# A nanobody against a DUF6848 domain-containing protein

The starting design is a 124-residue nanobody that rests its framework and CDR2 against a helix of the target, a DUF6848 domain-containing protein. Its CDR3 reaches across to a second helix and the neighboring strands and loop.

Target: MSEVKTQAAKETNKEGLAESYKAKYGKVYRVVVTLEPDDSTSIQNEYFFKKPPVASYDRYIKTTAQSASKALKTFVLDNVVEEQYSKLSDDLEEYPALAISLGEKLLAMLGLSKDVNLRQL

Starting nanobody: QVKLEESGGGLVQAGGSLRLSCAASERADRINIMAWFRQAPGAEREFVAVIFFGGGETYYADSVKGRFTISRDNAKVTVYLQMNNLKREDTAVYFCAVEVFRRFGGIAYDSYYWGQGTQVTVSS

The predicted pose of the binder on its target:
Amino acid sequence: MSEVKTQAAKETNKEGLAESYKAKYGKVYRVVVTLEPDDSTSIQNEYFFKKPPVASYDRYIKTTAQSASKALKTFVLDNVVEEQYSKLSDDLEEYPALAISLGEKLLAMLGLSKDVNLRQL
Amino acid sequence: QVKLEESGGGLVQAGGSLRLSCAASERADRINIMAWFRQAPGAEREFVAVIFFGGGETYYADSVKGRFTISRDNAKVTVYLQMNNLKREDTAVYFCAVEVFRRFGGIAYDSYYWGQGTQVTVSS
């Protein structure tokens, strides 16, 4: 348990490898989440996402009426960098609500923020 | 714990060539990527080249495209950086890096490891 927290802390220069993902995927978005398996353990995980294409968003919209949880899970798995698919899939099995947190970030990237404001100039 | 052994650095004249090697103490099917970075004195560490182990795709920083080639030998889990037409601006410590897939207590995560670095010096 504590080794995972220590491992994440020792890898403070992870941004150096982010350029490798940018080289393959172009623009990538880094999302860091904190997972708490129990009250005494805190693990920081990071994920790199591609900007969701319109087709991925369309699939999310079409499937959300049948199962919002499956639609969100599929949406985030579709857009994580390929190298992290298995990692995210495993984390979503352990922490199903993680799909909500990540999905909201991806949707905000597409302009679906709840804080939309309108002003006449 | 993954160990990275870099070799092949040295002193070379401008226009010359060097071949760097980096051997990893990890199975190829647990490796996501291997990459080369470099750091000149007083500068930030910068990306040079990467090879993705899943599909074998390679990518390069613009400053080295056409001159440097990254490749791998899966049998030994070794990557190489062939550096041709070297310039004074290529003088730096070159670091090998690896990202591996790890699992601890049911939680999957990526681990990143850096080699010790090998000096490349390009003279006049």

All structures and binding effects here are predicted by computation, with no experimental measurements behind them. Numbering runs sequentially along each chain and follows no antibody scheme. Target residues are marked "target"; all others belong to the nanobody.

Phe37, Phe47, Val50, Phe52 and Tyr59 line the helix from target Gly16 to Lys24, where Glu57 adds a salt bridge. On the second helix, Arg103 pairs with target Asp90, and Asp110 with target Lys87. Each candidate is built on and compared with the working design, the best so far.

## CDR1, CDR2 and the first helix

Problem 1. Ala35 in CDR1 grazes target Ser20, and Tyr59 in CDR2 lies against target Ala23 and Lys24. What does p.Ala35His/p.Tyr59Glu do?

Solution. The modelled interaction gets weaker, so the candidate is dropped. His35 meets target Leu17 and hydrogen-bonds to target Ser20, while Glu59 keeps the tyrosine's neighbors. However, the nanobody shifts: its N-terminus gains contacts, but Phe47 leaves target Ser20, Glu99 stops packing against target Tyr21, and Asp110 loses its bond to target Gln84. These losses may outweigh the additions.

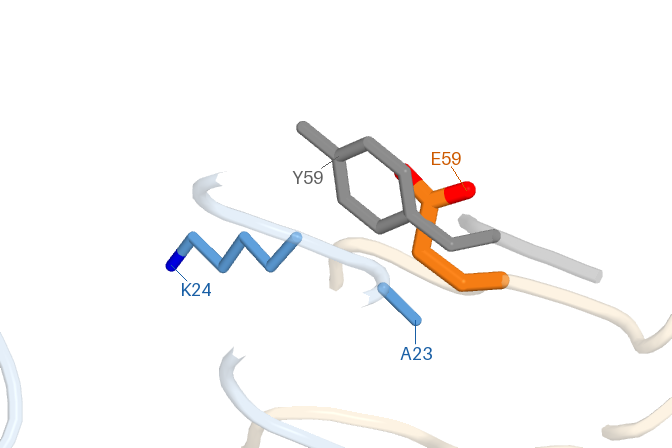
The p.Tyr59Glu site with target Ala23 and Lys24, showing the old side chain in gray, the new in orange and target residues in blue. Throughout, dashed lines are the polar contacts of just the one model drawn; the description keeps to bonds found in a majority of the models.

Problem 2. In CDR1, Asn32 lightly brushes target Tyr21 and Glu83, and Ile33 brushes target Ser20 and Tyr21. How does p.Asn32His/p.Ile33Trp fare?

Solution. It brings a large predicted loss and is discarded. No reliable bound arrangement emerges, so new contacts are unknown. The larger rings may crowd the helix, but neither can be singled out.

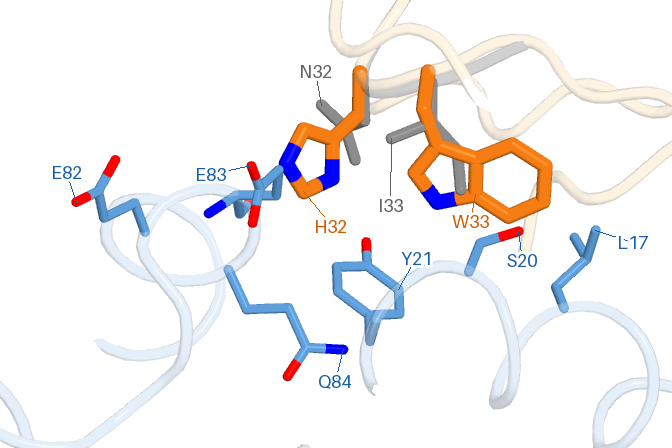
The p.Asn32His/p.Ile33Trp candidate overlaid on the earlier pose, near target Ser20, Tyr21 and Glu83.

Problem 3. Phe52 in CDR2 nestles among target Tyr21, Lys24 and Glu83; Ser111 in CDR3 has no lasting partner. What follows from p.Phe52Glu/p.Ser111Lys?

Solution. The pair is expected to reduce affinity sharply and is not kept. The nanobody's placement becomes uncertain. Plausibly, glutamate both forfeits aromatic packing and puts a negative charge near target Glu83, though Lys111 could contribute.

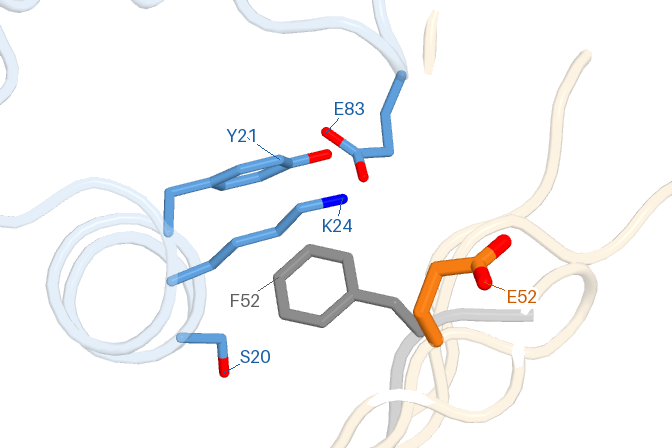
The p.Phe52Glu mutation overlaid on the earlier pose, among target Tyr21, Lys24 and Glu83.

Problem 4. Tyr59 covers target Ala23 and Lys24, while Phe104 in CDR3 makes no consistent contact. What is the effect of p.Tyr59Leu/p.Phe104Asn?

Solution. This is a much poorer predicted binder, and it is set aside. There is no dependable complex to inspect. Both candidates that replace Tyr59 lose ground, suggesting that its broad ring suits the helix surface, although each carries another mutation.

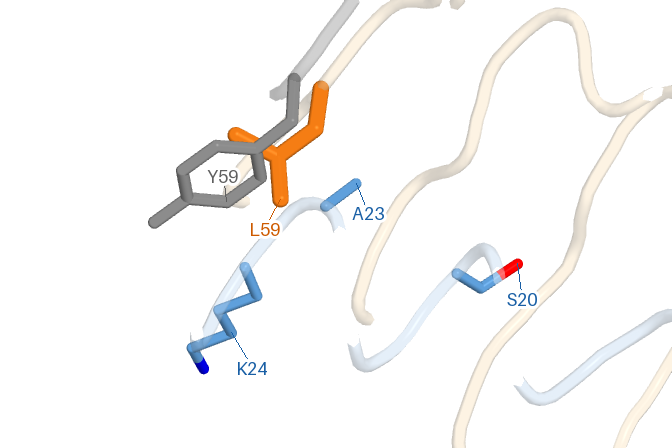
The p.Tyr59Leu site beside target Ser20, Ala23 and Lys24.

Problem 5. Val50 in CDR2 sits against target Ser20. What happens with p.Val50Ile alone?

Solution. The modelled interaction gets far weaker, so valine stays. One extra methylene group is enough to leave the binding geometry unresolved, which suggests a close fit with little spare room.

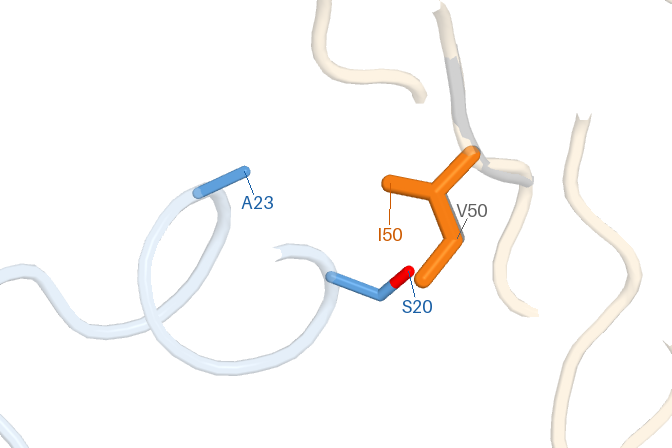
The p.Val50Ile mutation superimposed on the earlier pose, with target Ser20 and Ala23.

## CDR3 and its neighbors across the helices and strands

Problem 6. Ile33 only skims target Ser20 and Tyr21. Asp110 in CDR3 hydrogen-bonds to target Gln84 and forms a salt bridge with target Lys87. How does p.Ile33Leu/p.Asp110Thr compare?

Solution. It gives a predicted gain and becomes the working design. Leu33 now packs against target Ser20 and Tyr21, while Thr110 gives up both polar interactions but still touches target Lys87. Leucine branches farther from the backbone than isoleucine and may fit the helix better. Salt bridges can also be worth little once the cost of shedding water is paid. Either mutation could be responsible.

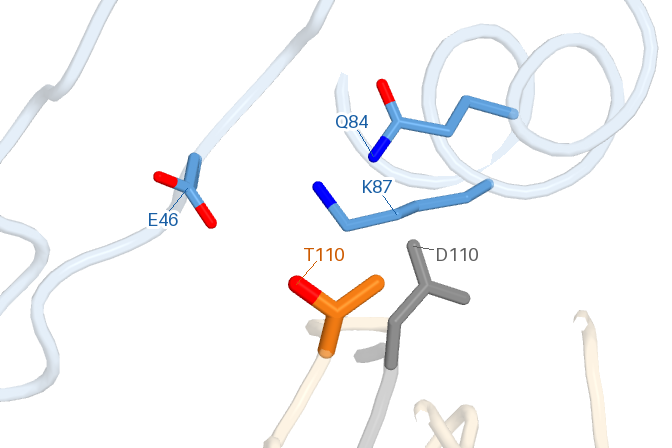
The p.Asp110Thr site with target Glu46, Gln84 and Lys87.

Problem 7. Ile107 in CDR3 now occupies a patch formed by target Leu35, Pro37 and Tyr95. What does p.Ile107Leu change?

Solution. Predicted binding is essentially unchanged, and Ile107 is retained. Leucine touches the same residues, and Glu5 picks up a contact with target Val4. This hydrophobic patch seems to accept either shape.

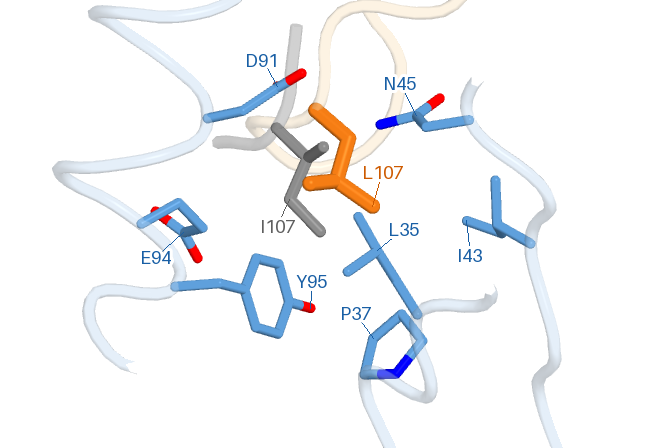
The p.Ile107Leu site among target Leu35, Pro37 and Tyr95.

Problem 8. Val50 contacts target Ser20. Tyr112 in CDR3 leans on target Leu17 and Glu46, hydrogen-bonding to the latter. What comes of p.Val50Leu/p.Tyr112Phe?

Solution. A large predicted loss rules the candidate out, and no trustworthy pose remains. Phenylalanine lacks tyrosine's hydrogen-bonding hydroxyl, but the earlier isoleucine result makes extra bulk at position 50 the likelier cause.

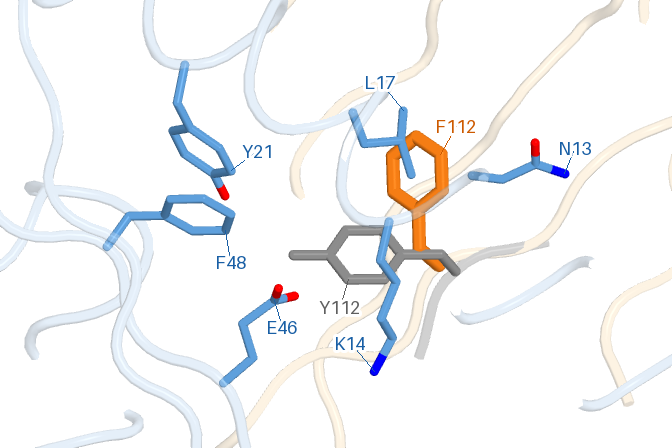
The p.Tyr112Phe mutation overlaid on the earlier pose, near target Leu17 and Glu46.

Problem 9. Ile107 touches target Leu35, Pro37 and Tyr95, and Tyr112 engages target Leu17 and Glu46. Where does p.Ile107Gly/p.Tyr112Glu lead?

Solution. Expected affinity stays about level, so the working design stands. The nanobody repositions, with Gly107 just reaching target Asp90 and Glu112 keeping only target Leu17. Phe101 gains target Ser86, but Phe104 leaves target Thr41 and Ile43, and Ala108 loses a backbone bond to target Asn45. The contacts do not explain why these losses cost so little.

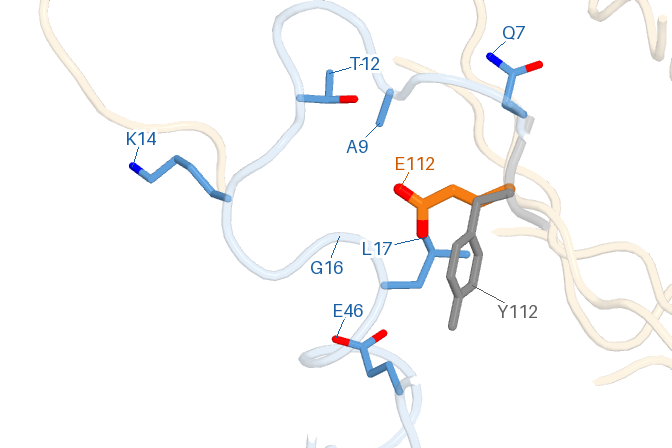
The p.Tyr112Glu site with target Lys14, Leu17 and Glu46.

Problem 10. Phe52 contacts target Tyr21, Lys24 and Glu83, while Tyr109 in CDR3 lies along a strand at target Ile43 and Asn45. How does p.Phe52Ala/p.Tyr109Lys perform?

Solution. It is a far poorer predicted binder and goes no further. Its position on the target cannot be assigned with confidence. Removing both rings probably strips packing from separate parts of the interface.

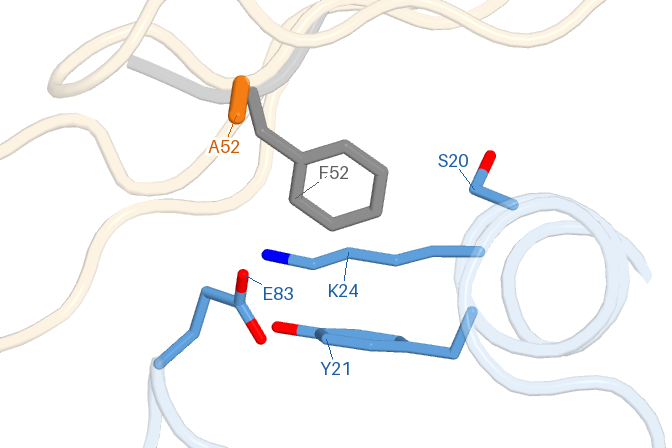
The p.Phe52Ala mutation superimposed on the earlier pose, with target Tyr21, Lys24 and Glu83.

## The CDR3 tip and the CDR2 face

Problem 11. In CDR3, Glu99 touches and hydrogen-bonds to target Tyr21, whereas Gly105 has no regular partner. What results from p.Glu99Asp/p.Gly105Tyr?

Solution. The modelled interaction gets stronger, and both mutations are carried forward. In a shifted pose, Tyr105 packs against target Pro37 and Thr41 and hydrogen-bonds to target Asp38, while Asp99 trades target Tyr21 for target Leu17. Ala108 gains a backbone bond to target Lys87 and Tyr112 reaches target Asn13, although Leu33, Phe47 and Phe101 lose some packing. Tyrosine plausibly anchors the target loop with both a flat surface and a polar group, but its effect is not isolated.

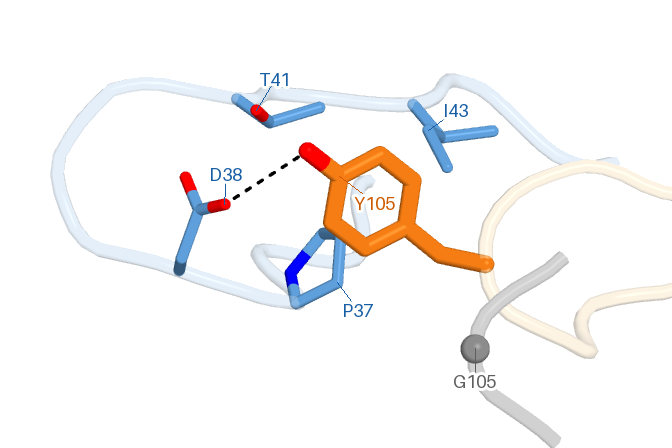
The p.Gly105Tyr site with target Pro37, Asp38, Thr41 and Ile43.

Problem 12. Phe52 still sits among target Tyr21, Lys24 and Glu83, and Phe104 now rests on target Ile43. What does p.Phe52Leu/p.Phe104Tyr do?

Solution. These mutations are expected to reduce affinity greatly, so neither is adopted. No convincing complex forms in the model. Hydrophobicity alone may be insufficient at position 52, though the added hydroxyl at 104 could also interfere.

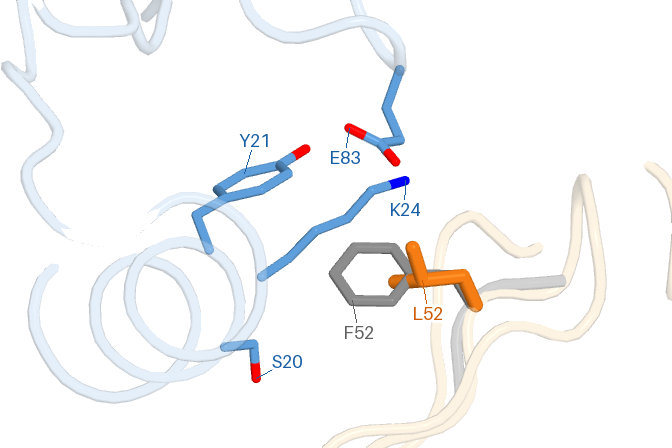
The p.Phe52Leu mutation overlaid on the earlier pose, beside target Tyr21, Lys24 and Glu83.

Problem 13. Ala108 in CDR3 makes backbone hydrogen bonds to target Asn45, Lys87 and Asp91, and also packs against that lysine. How does p.Ala108Gly fare?

Solution. The result is a predicted gain and a new working design. Gly108 loses the packing but keeps the backbone bonds. Arg103 adds a salt bridge to target Asp91 and Tyr105 a backbone bond to target Tyr95, while Ile107 releases target Pro37. Without the methyl group, the loop may settle closer or adopt more comfortable backbone angles.

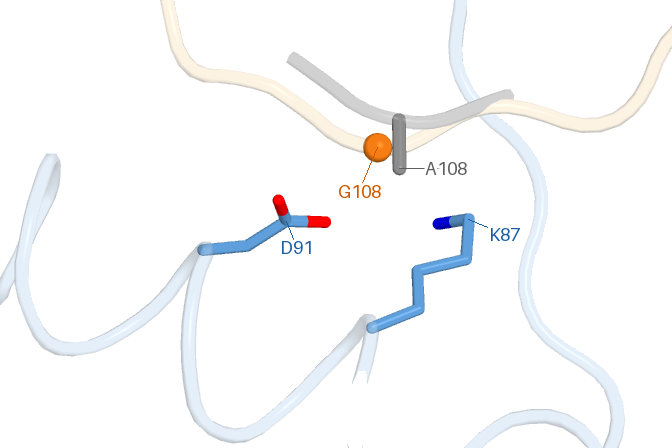
The p.Ala108Gly site with target Lys87 and Asp91.

Problem 14. Phe52 meets target Tyr21, Lys24 and Glu83, and Gly108 bonds through its backbone to target Asn45, Lys87 and Asp91. What follows from p.Phe52Glu/p.Gly108Arg?

Solution. The modelled interaction becomes much weaker, and the candidate is rejected. Its binding mode is uncertain. Arginine may crowd a site where glycine outperforms even alanine, but Glu52 also appears in an earlier large loss and could suffice.

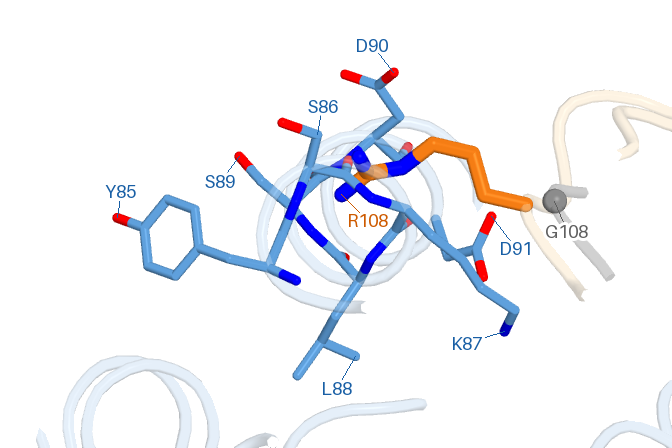
The p.Gly108Arg mutation superimposed on the earlier pose, near target Lys87, Asp90 and Asp91.

Problem 15. Gly106 in CDR3 makes only glancing contact with target Asp91 and Glu94. What is the effect of p.Gly106Asn?

Solution. Predicted affinity holds about steady, and glycine remains. Asn106 packs against target Glu94, but the links from Arg103 to target Asp91 and from Tyr105 to target Tyr95 disappear. The changes seem to cancel.

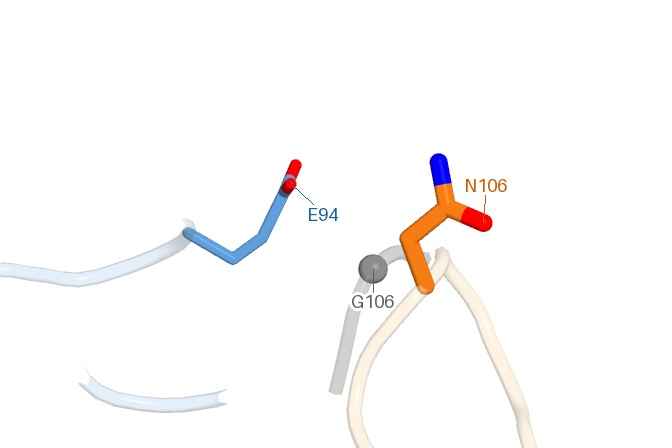
The p.Gly106Asn site beside target Glu94.

## The whole interface

The best design overall is candidate 13, which carries p.Ile33Leu/p.Glu99Asp/p.Gly105Tyr/p.Ala108Gly/p.Asp110Thr. It is a far better predicted binder than the start, with moderate confidence in its modelled interface.

Final nanobody: QVKLEESGGGLVQAGGSLRLSCAASERADRINLMAWFRQAPGAEREFVAVIFFGGGETYYADSVKGRFTISRDNAKVTVYLQMNNLKREDTAVYFCAVDVFRRFYGIGYTSYYWGQGTQVTVSS

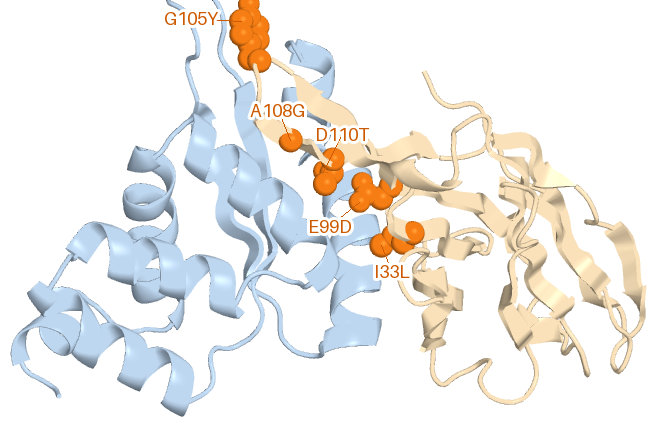
The final complex, with the target in pale blue, the nanobody in pale orange and side chains that differ from the start as orange spheres.

Along the first helix, the predictions favor a close fit: a compact valine at 50 against target Ser20, leucine at 33, and aromatic rings at 52 and 59 near target Lys24, which also pairs with Glu57. Of these preferences, only the one for Val50 rests on a single mutation.

In CDR3, they favor tyrosine at 105 against the loop around target Pro37, and glycine at 108, whose backbone bonds to target Asn45, Lys87 and Asp91. Arg103 supplies positive charge to target Asp90 and Asp91. Asp99 and Thr110, both ending up against target Leu17, are supported only as members of pairs. Positions 106, 107 and 112 tolerate some change without predicted benefit.

The predictions argue against enlarging Val50 or replacing Phe52 and, less certainly, against removing the rings at 59 and 109 or placing bulky side chains at 32, 33, 35 or 108.